# Pairing a minibinder with a DUF222 strand edge

An exposed β-strand offers a row of backbone hydrogen bonds, but water can satisfy those too. A binder has to pair with the strand while also suiting the mixture of greasy and charged side chains around it. That was the problem posed by this DUF222 domain-containing protein from Actinophytocola.

Target sequence: MSHELSSAELRAITLSDDPTRRYRVDATLEIVVHDLDALRAAARRAFDHGRFRSEQERRAAWAAIENHPDRLLSQAMDFARLTEDIPGIIGQAAQWTVRRSDAA

Starting 68-residue minibinder: SEEEEDEDEIYFKLREAARELLPDIFVTIKLMNVNGLLKYQFSIVSDDEEEAEKAKEKLEKAAEEILA

The two are predicted to dock like this:
Amino acid sequence: MSHELSSAELRAITLSDDPTRRYRVDATLEIVVHDLDALRAAARRAFDHGRFRSEQERRAAWAAIENHPDRLLSQAMDFARLTEDIPGIIGQAAQWTVRRSDAA
Amino acid sequence: SEEEEDEDEIYFKLREAARELLPDIFVTIKLMNVNGLLKYQFSIVSDDEEEAEKAKEKLEKAAEEILA
């Protein structure tokens, strides 16, 4: 361990059994999709970093997303951006749900 | 490298688990490496709040097992 925080040190902090250091944040966001083409382009850029076993699989996966704004939004959202500018924390995991605001 | 191969294997395990556990729910998975530590993100597309909560629980358990 010869630098500020090694992978081993970060792993030790992450695997700590100290529940007083762990927090869960619950939030609700309301989002307006005002430019679907721009959203699709952003989702495509994120999608291109994905992992697929074949080109056929990749094409099928994109086809399942490209005309569904909720799926495009799901693809484009990036957990790392929520925490990357906050000193003193380590983002561990994120889970969120994308649904239509008018769903009853 | 072995770490990169492990990362891909972990991603596909997560995706296979999501497909098996949640066959009718669209889920986006991202696996990130931050300073050598793997982090994950699940995004669940569902208009049913109860369905979404059950899905989150299933995915959390699967991720804990795969990333252990």
């Amino acid at each position: 361990m010869s630098h500020e925080l090694s992978s081993a040190e970060l792993r030790a902090i992450t695997l700590s059994d100290d529940p007083t250091r762990r927090y869960r944040v619950d939030a609700t966001l309301e989002i307006v999709v005002h430019d679907l083409d721009a959203l699709r382009a952003a989702a495509r850029r994120a999608f291109d970093h994905g992992r697929f076993r074949s080109e056929q699989e990749r094409r099928a996966a994109w086809a399942a997303i490209e005309n569904h704004p909720d799926r495009l939004l799901s693809q484009a959202m990036d957990f790392a951006r929520l925490t990357e500018d906050i000193p003193g924390i380590i983002g561990q995991a994120a889970q969120w749900t994308v649904r239509r605001s008018d769903a009853a | 490298s072995e770490e990169e191969e492990d990362e891909d294997e972990i991603y596909f395990k997560l995706r296979e688990a999501a497909r098996e556990l949640l066959p009718d729910i669209f889920v986006t998975i991202k696996l990130m490496n931050v300073n050598g530590l793997l982090k994950y993100q699940f995004s669940i597309v569902s208009d049913d709040e109860e369905e979404a909560e059950k899905a989150k629980e299933k995915l959390e358990k699967a991720a804990e097992e795969i990333l252990a």

The binder's second strand ran along the target's Ala94, Trp96 and Val98, while its first helix met the target's Arg51 loop. All structures and binding effects here came from computer prediction, with no laboratory measurement behind them. Each variant carried binder mutations and was compared with the template, the best design up to that point.

## The helices and the paired strand

Asp8→Glu with Lys56→Glu was predicted to be damaging. Asp8 had formed a salt bridge with the target's Arg51, and Lys56 had rested against its Gln95. The variant had no reliable bound structure, so neither the longer acid nor the reversed charge could be singled out.

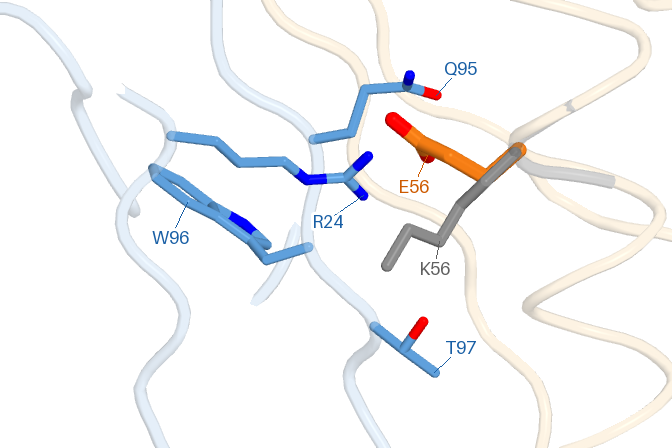
Lys56→Glu overlaid on the earlier pose near target Arg24, Gln95, Trp96 and Thr97, with the old side chain gray, the new one orange and target residues blue. Dashes in these pictures mark polar contacts in a single prediction; the text follows the consensus of the predictions, so the two can differ.

With Phe12→Trp, Phe26→Glu and Phe42→Asn, computed binding went down. Trp12 kept its predecessor's contacts with target residues 51–53, and Asn42 preserved the strand pairing while adding a hydrogen bond to the target's Gln95. Glu26, however, lost the target's Ile65. Replacing two hydrophobic rings with polar groups may have cost more than the new bond returned.

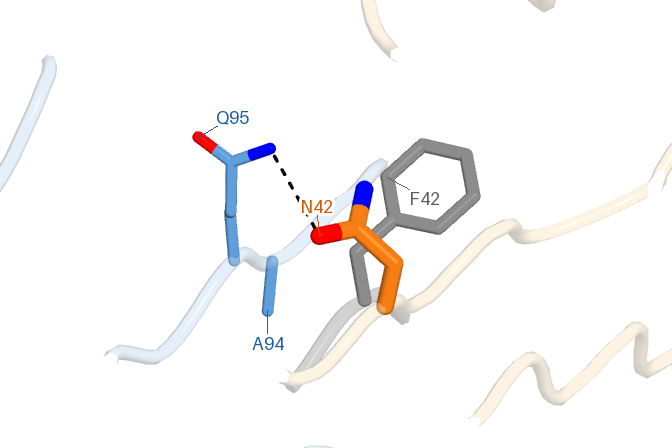
Phe42→Asn beside target Ala94 and Gln95.

The combination of Phe26→Ile, Leu59→Ile and Glu60→Lys was predicted to be tolerated, with little net change. Ile26 also lost the target's Ile65, so that contact seemed dispensable. Position 59 still only grazed the target's Gln95, while Lys60 gave up a hydrogen bond to it and sat near the like-charged target Arg24. The template was kept.

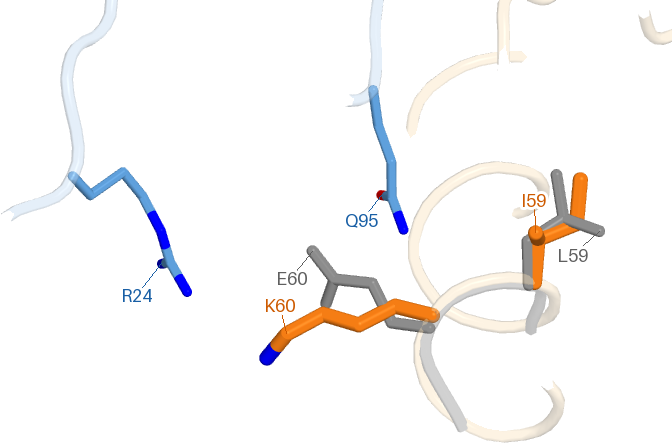
Glu60→Lys and Leu59→Ile near target Arg24 and Gln95.

Asp8→Ser plus Val45→Thr had a negative predicted effect, and no dependable pose emerged. Serine could not reproduce the salt bridge to the target's Arg51, and threonine put a hydroxyl where valine had leaned on the target's Asp70 and Arg71. Either could have mattered.

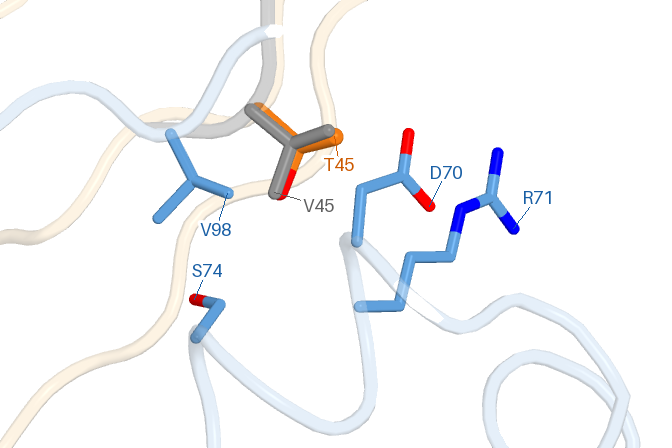
Val45→Thr overlaid on the earlier pose near target Asp70, Arg71, Ser74 and Val98.

Met32→Leu left computed binding essentially level and was not adopted. Methionine in the first strand had touched the target's Phe79, whereas the branched leucine merely brushed its Ala80. That Phe79 contact apparently contributed little.

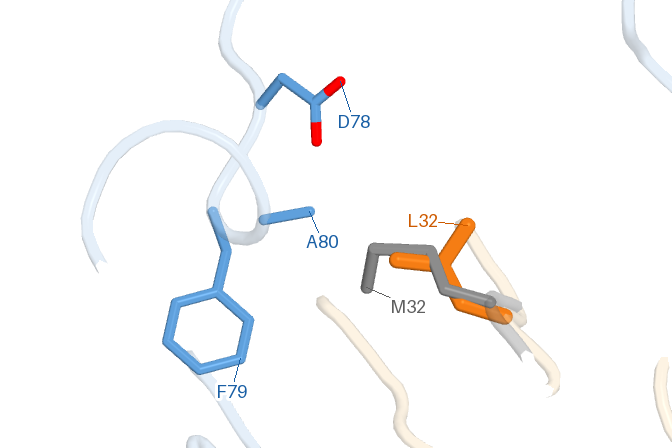
Met32→Leu beside target Asp78, Phe79 and Ala80.

## Along the second strand and its neighbors

Computed binding went down with Leu37→Gly, Phe42→Lys and Asp47→Val. Leu37 had covered the target's Leu10, Arg11 and Thr14, Phe42 had paired with the target strand, and Asp47 had hydrogen-bonded to the backbone of target Arg100. With changes at both ends and the middle of the strand, the model could not place the binder with confidence.

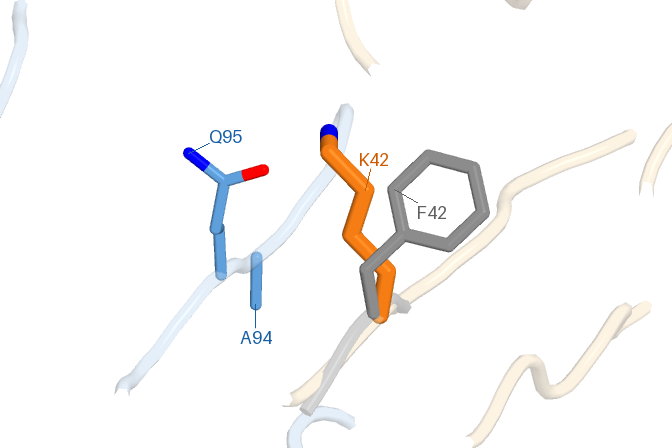
Phe42→Lys with target Ala94 and Gln95.

Leu37→Gln with Asp47→Gly was also predicted to be damaging. Gln37 hydrogen-bonded to the target's Thr14 but let go of its Leu10 and Arg11. Gly47 lost the bond to target Arg100, and the binder's Asn35 lost one to target Ser7. Both ends of the strand appeared more loosely held.

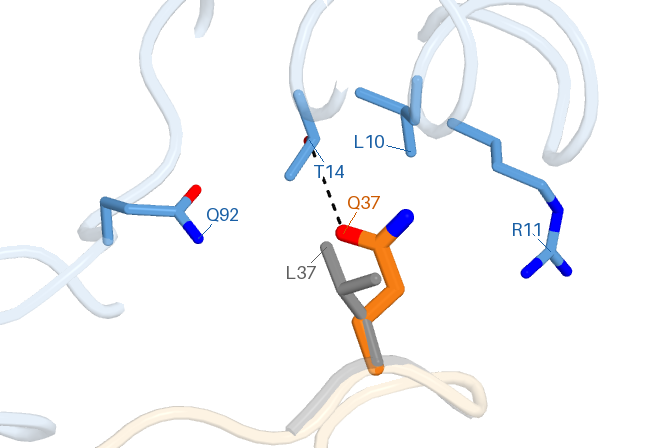
Leu37→Gln near target Leu10, Arg11, Thr14 and Gln92.

The predicted effect of Ile44→Val alone was negative, leaving the binding mode uncertain. Ile44 had paired with the target's Trp96 and Val98 through its backbone, which valine should be able to do equally well. The contacts did not explain this result.

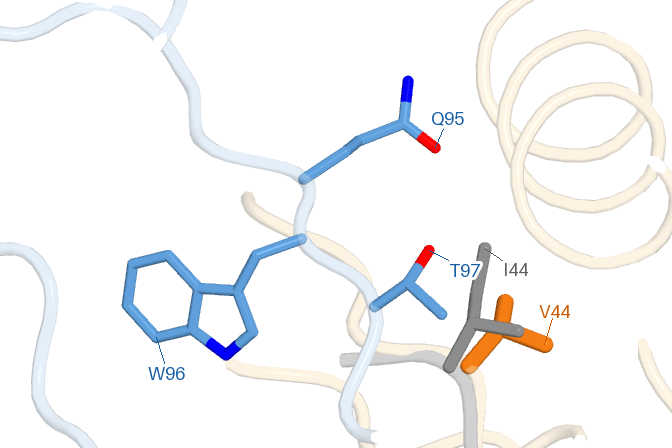
Ile44→Val overlaid on the earlier pose beside target Gln95, Trp96 and Thr97.

With Val34→Lys and Ser43→Gly, computed binding went up, and this variant became the template. Position 34 had no consistent target contact before or after. Gly43 surrendered a hydrogen bond to the target's Ser74 and only skimmed that residue and Trp96. Removing the side chain may have let the surfaces settle together, but neither mutation was tested alone.

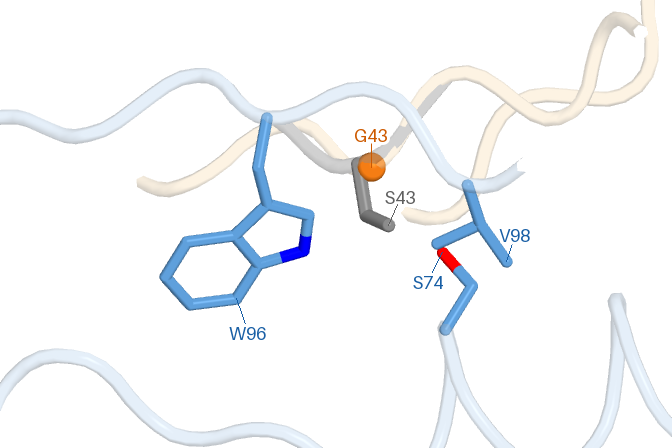
Ser43→Gly near target Ser74, Trp96 and Val98.

Lys56→His was predicted to be advantageous and was carried forward. From the second helix, lysine had engaged only the target's Gln95. Histidine lay against both Gln95 and Trp96 and hydrogen-bonded to the Trp96 backbone and to Thr97 on the target. Its compact ring, able to donate and accept hydrogen bonds, probably suited this polar strand surface better than a flexible chain did.

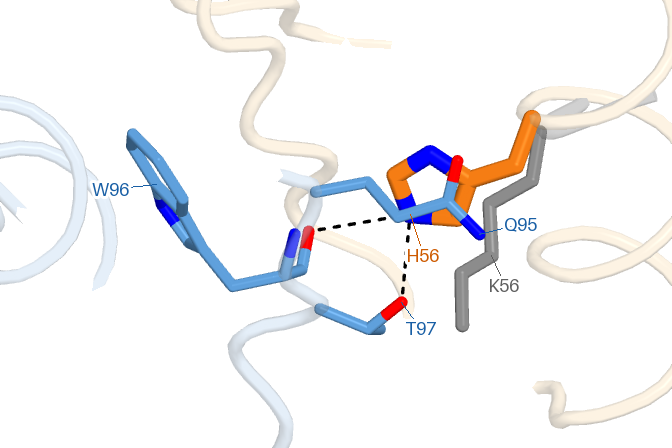
Lys56→His against target Gln95, Trp96 and Thr97.

Leu37→Arg together with Ile44→Val had a positive predicted effect, giving a new template. Arg37 traded contact with the target's Thr14 for a salt bridge to its Asp17, while Val44 kept the backbone pairing. Since valine alone had fared badly, the arginine was a plausible contributor, but the template had also changed in between.

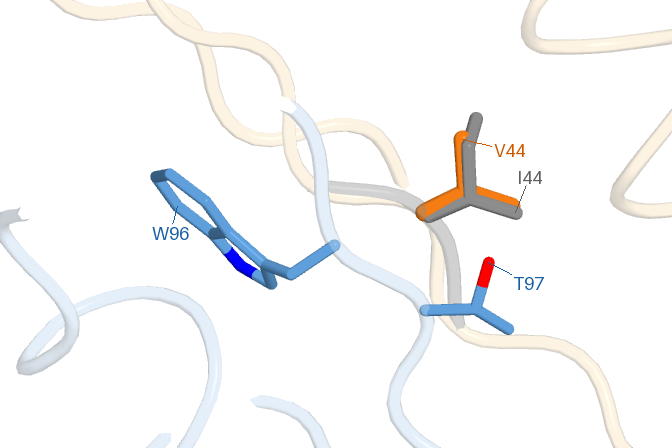
Ile44→Val beside target Trp96 and Thr97.

Tyr40→Pro and Glu60→Asn were predicted to be tolerated but brought no gain, so the template stayed. Pro40 still touched the target's Ala93 and paired with its Ala94, presumably through the carbonyl, as proline has no backbone NH. Asn60 exchanged a salt bridge with target Arg24 for a hydrogen bond to target Gln95.

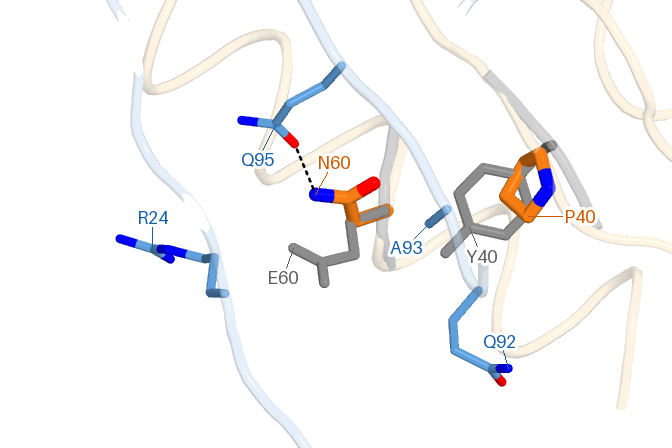
Tyr40→Pro and Glu60→Asn near target Arg24, Gln92, Ala93 and Gln95.

## The Phe79 patch and the Arg51 loop

Computed binding went up with Tyr11→Phe, Met32→Asp and Lys39→Met, and all three entered the template. Lys39 had contacted only the target's Gln92, whereas Met39 spread across its Phe79, Ala80, Gly91, Gln92 and Ala93. Phe11 stayed against target Arg51, and Asp32 landed near the like-charged target Asp78. Covering a largely nonpolar patch with methionine looked the likeliest benefit, though it was not isolated.

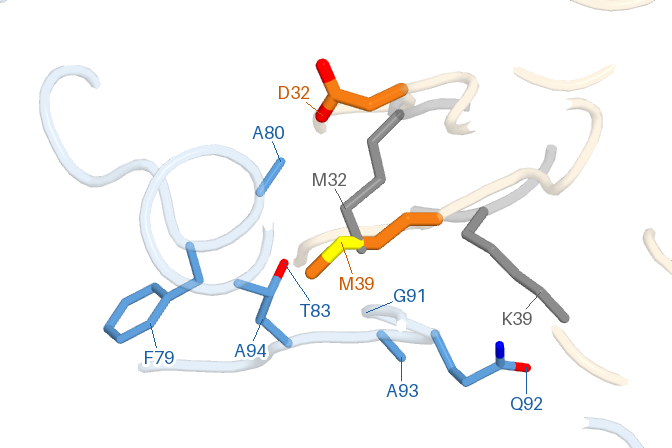
Lys39→Met and Met32→Asp among target Phe79, Ala80, Thr83 and residues 91–94.

Phe11→Tyr with Arg37→Lys had a neutral predicted effect and was set aside. Either ring rested on the target's Arg51. Arg37, by then lying against target Ile90, gave way to a lysine that bonded to the target's Ser16 and Asp17 but approached its positive Arg22. Those changes may have offset one another.

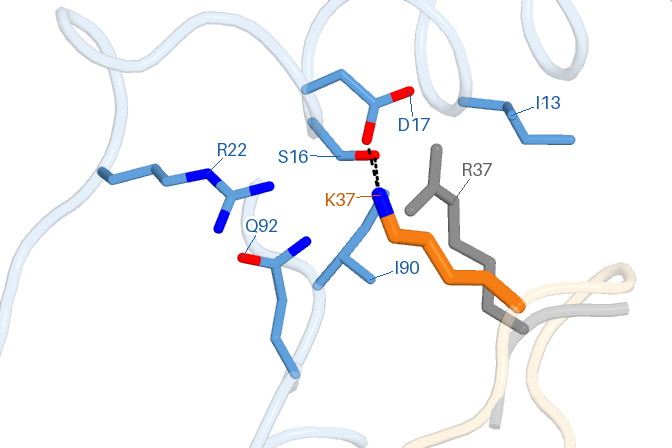
Arg37→Lys near target Ile13, Ser16, Asp17, Arg22, Ile90 and Gln92.

Arg15→Leu plus Ala52→Ser was predicted to be severely damaging. Arg15 had hydrogen-bonded to the target's Arg51 backbone and formed a salt bridge with its Glu57, and leucine's side chain could do neither. Ser52 lost alanine's contact with target Thr97. The binder shifted, leaving Leu15 faintly touching the target's Gln92 and Ala93 and breaking a salt bridge between binder Lys34 and target Glu84. Arg15 may have been an anchor, although both mutations could have contributed.

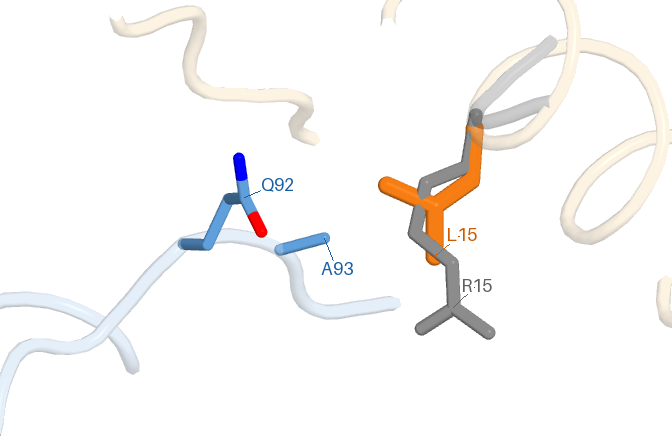
Arg15→Leu near target Gln92 and Ala93, with the old binder overlaid on the new pose.

## Around Ser74 and the flanking surfaces

Thr28→Lys sent computed binding down. In the first strand, threonine had hydrogen-bonded to the target's Ser74 and nestled against its Gln75 and Trp96, while lysine kept only Gln75. The binder's Lys30 also abandoned the backbone of target Gln75 and Met77 for a salt bridge with Asp78. The long side chain apparently disturbed a close polar fit.

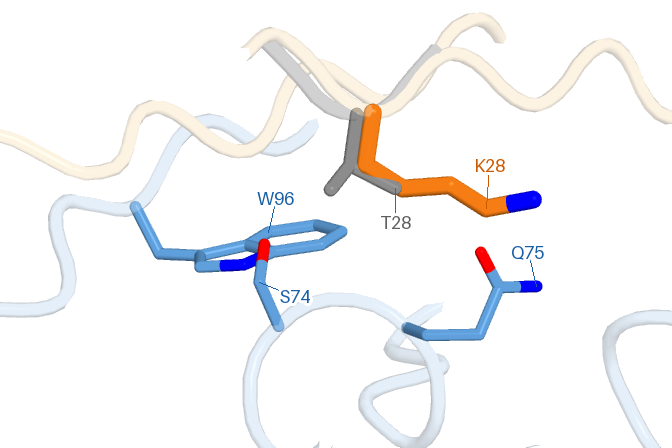
Thr28→Lys beside target Ser74, Gln75 and Trp96.

On its own, Phe11→Tyr was predicted to be tolerated, with no real change, and phenylalanine stayed. Both rings lay against the target's Arg51. The hydroxyl seemed unimportant, which suggested that the earlier three-mutation gain came from position 32, position 39 or both.

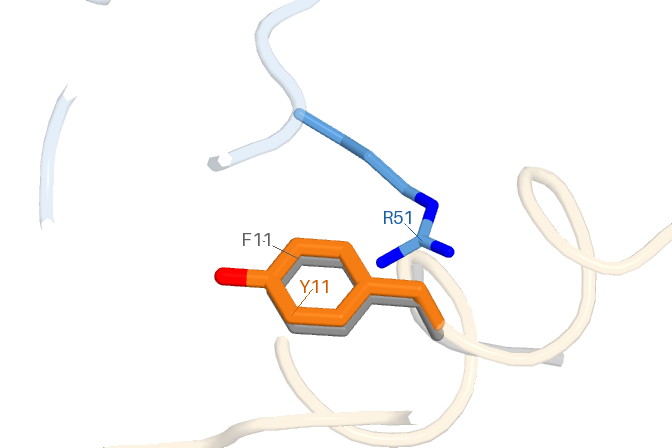
Phe11→Tyr against target Arg51.

For Met39→His with Ser46→Phe, the predicted effect was negative. His39 retained most of methionine's contacts but missed the target's Phe79. Phe46 kept the backbone pairing with target Val98 without its ring finding a partner. A more polar residue on the nonpolar patch, or unhelpful bulk at 46, could account for the decline.

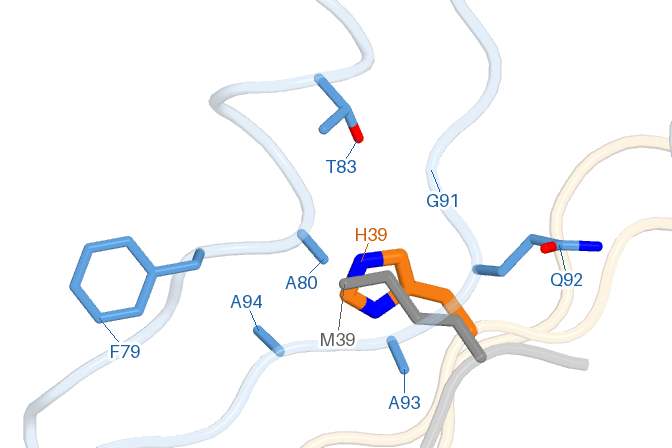
Met39→His among target Phe79, Ala80, Thr83 and residues 91–94.

Computed binding went down with Phe12→Tyr, Thr28→His and Lys30→His. Tyr12 swapped packing against the target's Phe52 for a hydrogen bond to its backbone. His28 kept the bond to target Ser74 but, like lysine before it, lost Trp96. His30 reached that tryptophan but dropped the bond to the target's Gln75 backbone. The new contacts seemingly failed to compensate.

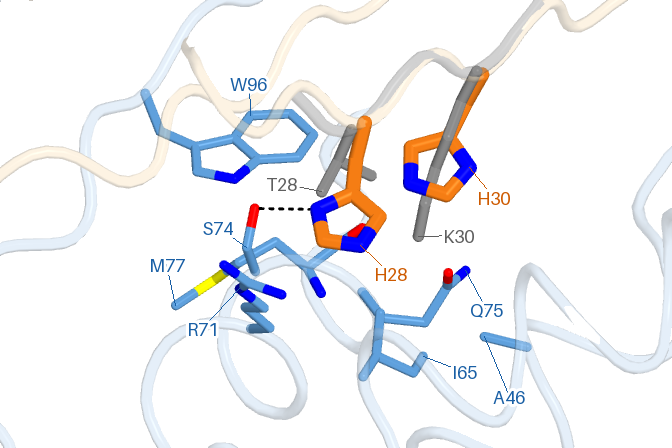
Thr28→His and Lys30→His near target Ile65, Arg71, Ser74, Gln75, Met77 and Trp96.

## What the site asks of a binder

The best design carried Tyr11→Phe, Met32→Asp, Val34→Lys, Leu37→Arg, Lys39→Met, Ser43→Gly, Ile44→Val and Lys56→His. Its predicted binding was far better than the starting design's, with a confidently modelled interface.

Final sequence: SEEEEDEDEIFFKLREAARELLPDIFVTIKLDNKNGRLMYQFGVVSDDEEEAEKAHEKLEKAAEEILA

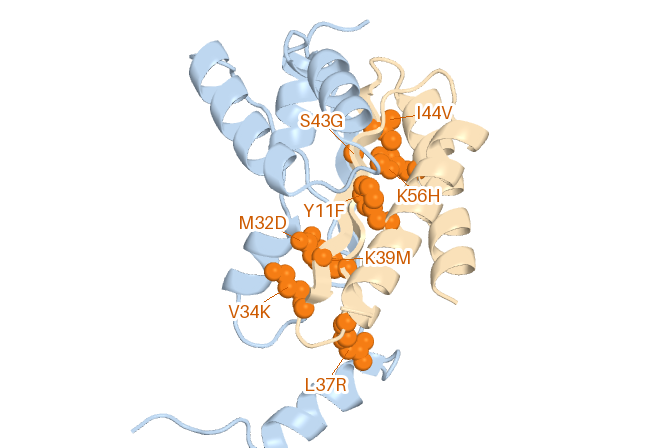
The final complex, with the target pale blue, the binder pale orange and side chains that differ from the start as orange spheres.

The predictions favored a binder strand paired through positions 40, 42, 44 and 46 with the target's Ala94, Trp96 and Val98. Single mutations gave the clearest side-chain preferences: histidine at binder position 56 for the target's Trp96 and Thr97, and a small hydrogen-bonding threonine at 28 for its Ser74.

Combined mutations gave more tentative support to a flexible hydrophobe at binder position 39 over target Phe79, glycine at 43 and a positive charge at 37. At the target's Arg51 loop and Glu57, the favored designs kept the binder's Asp8, Phe12 and Arg15, with either phenylalanine or tyrosine at 11. They also kept Lys30 and Asp47, which bonded to the target's backbone.

The predictions argued against bulky residues at binder position 28 and, less directly, against polar replacements for Phe42 or the loss of Asp8, Asp47 and especially Arg15. An added hydrogen bond or salt bridge was no guarantee of better computed binding when it displaced an existing fit.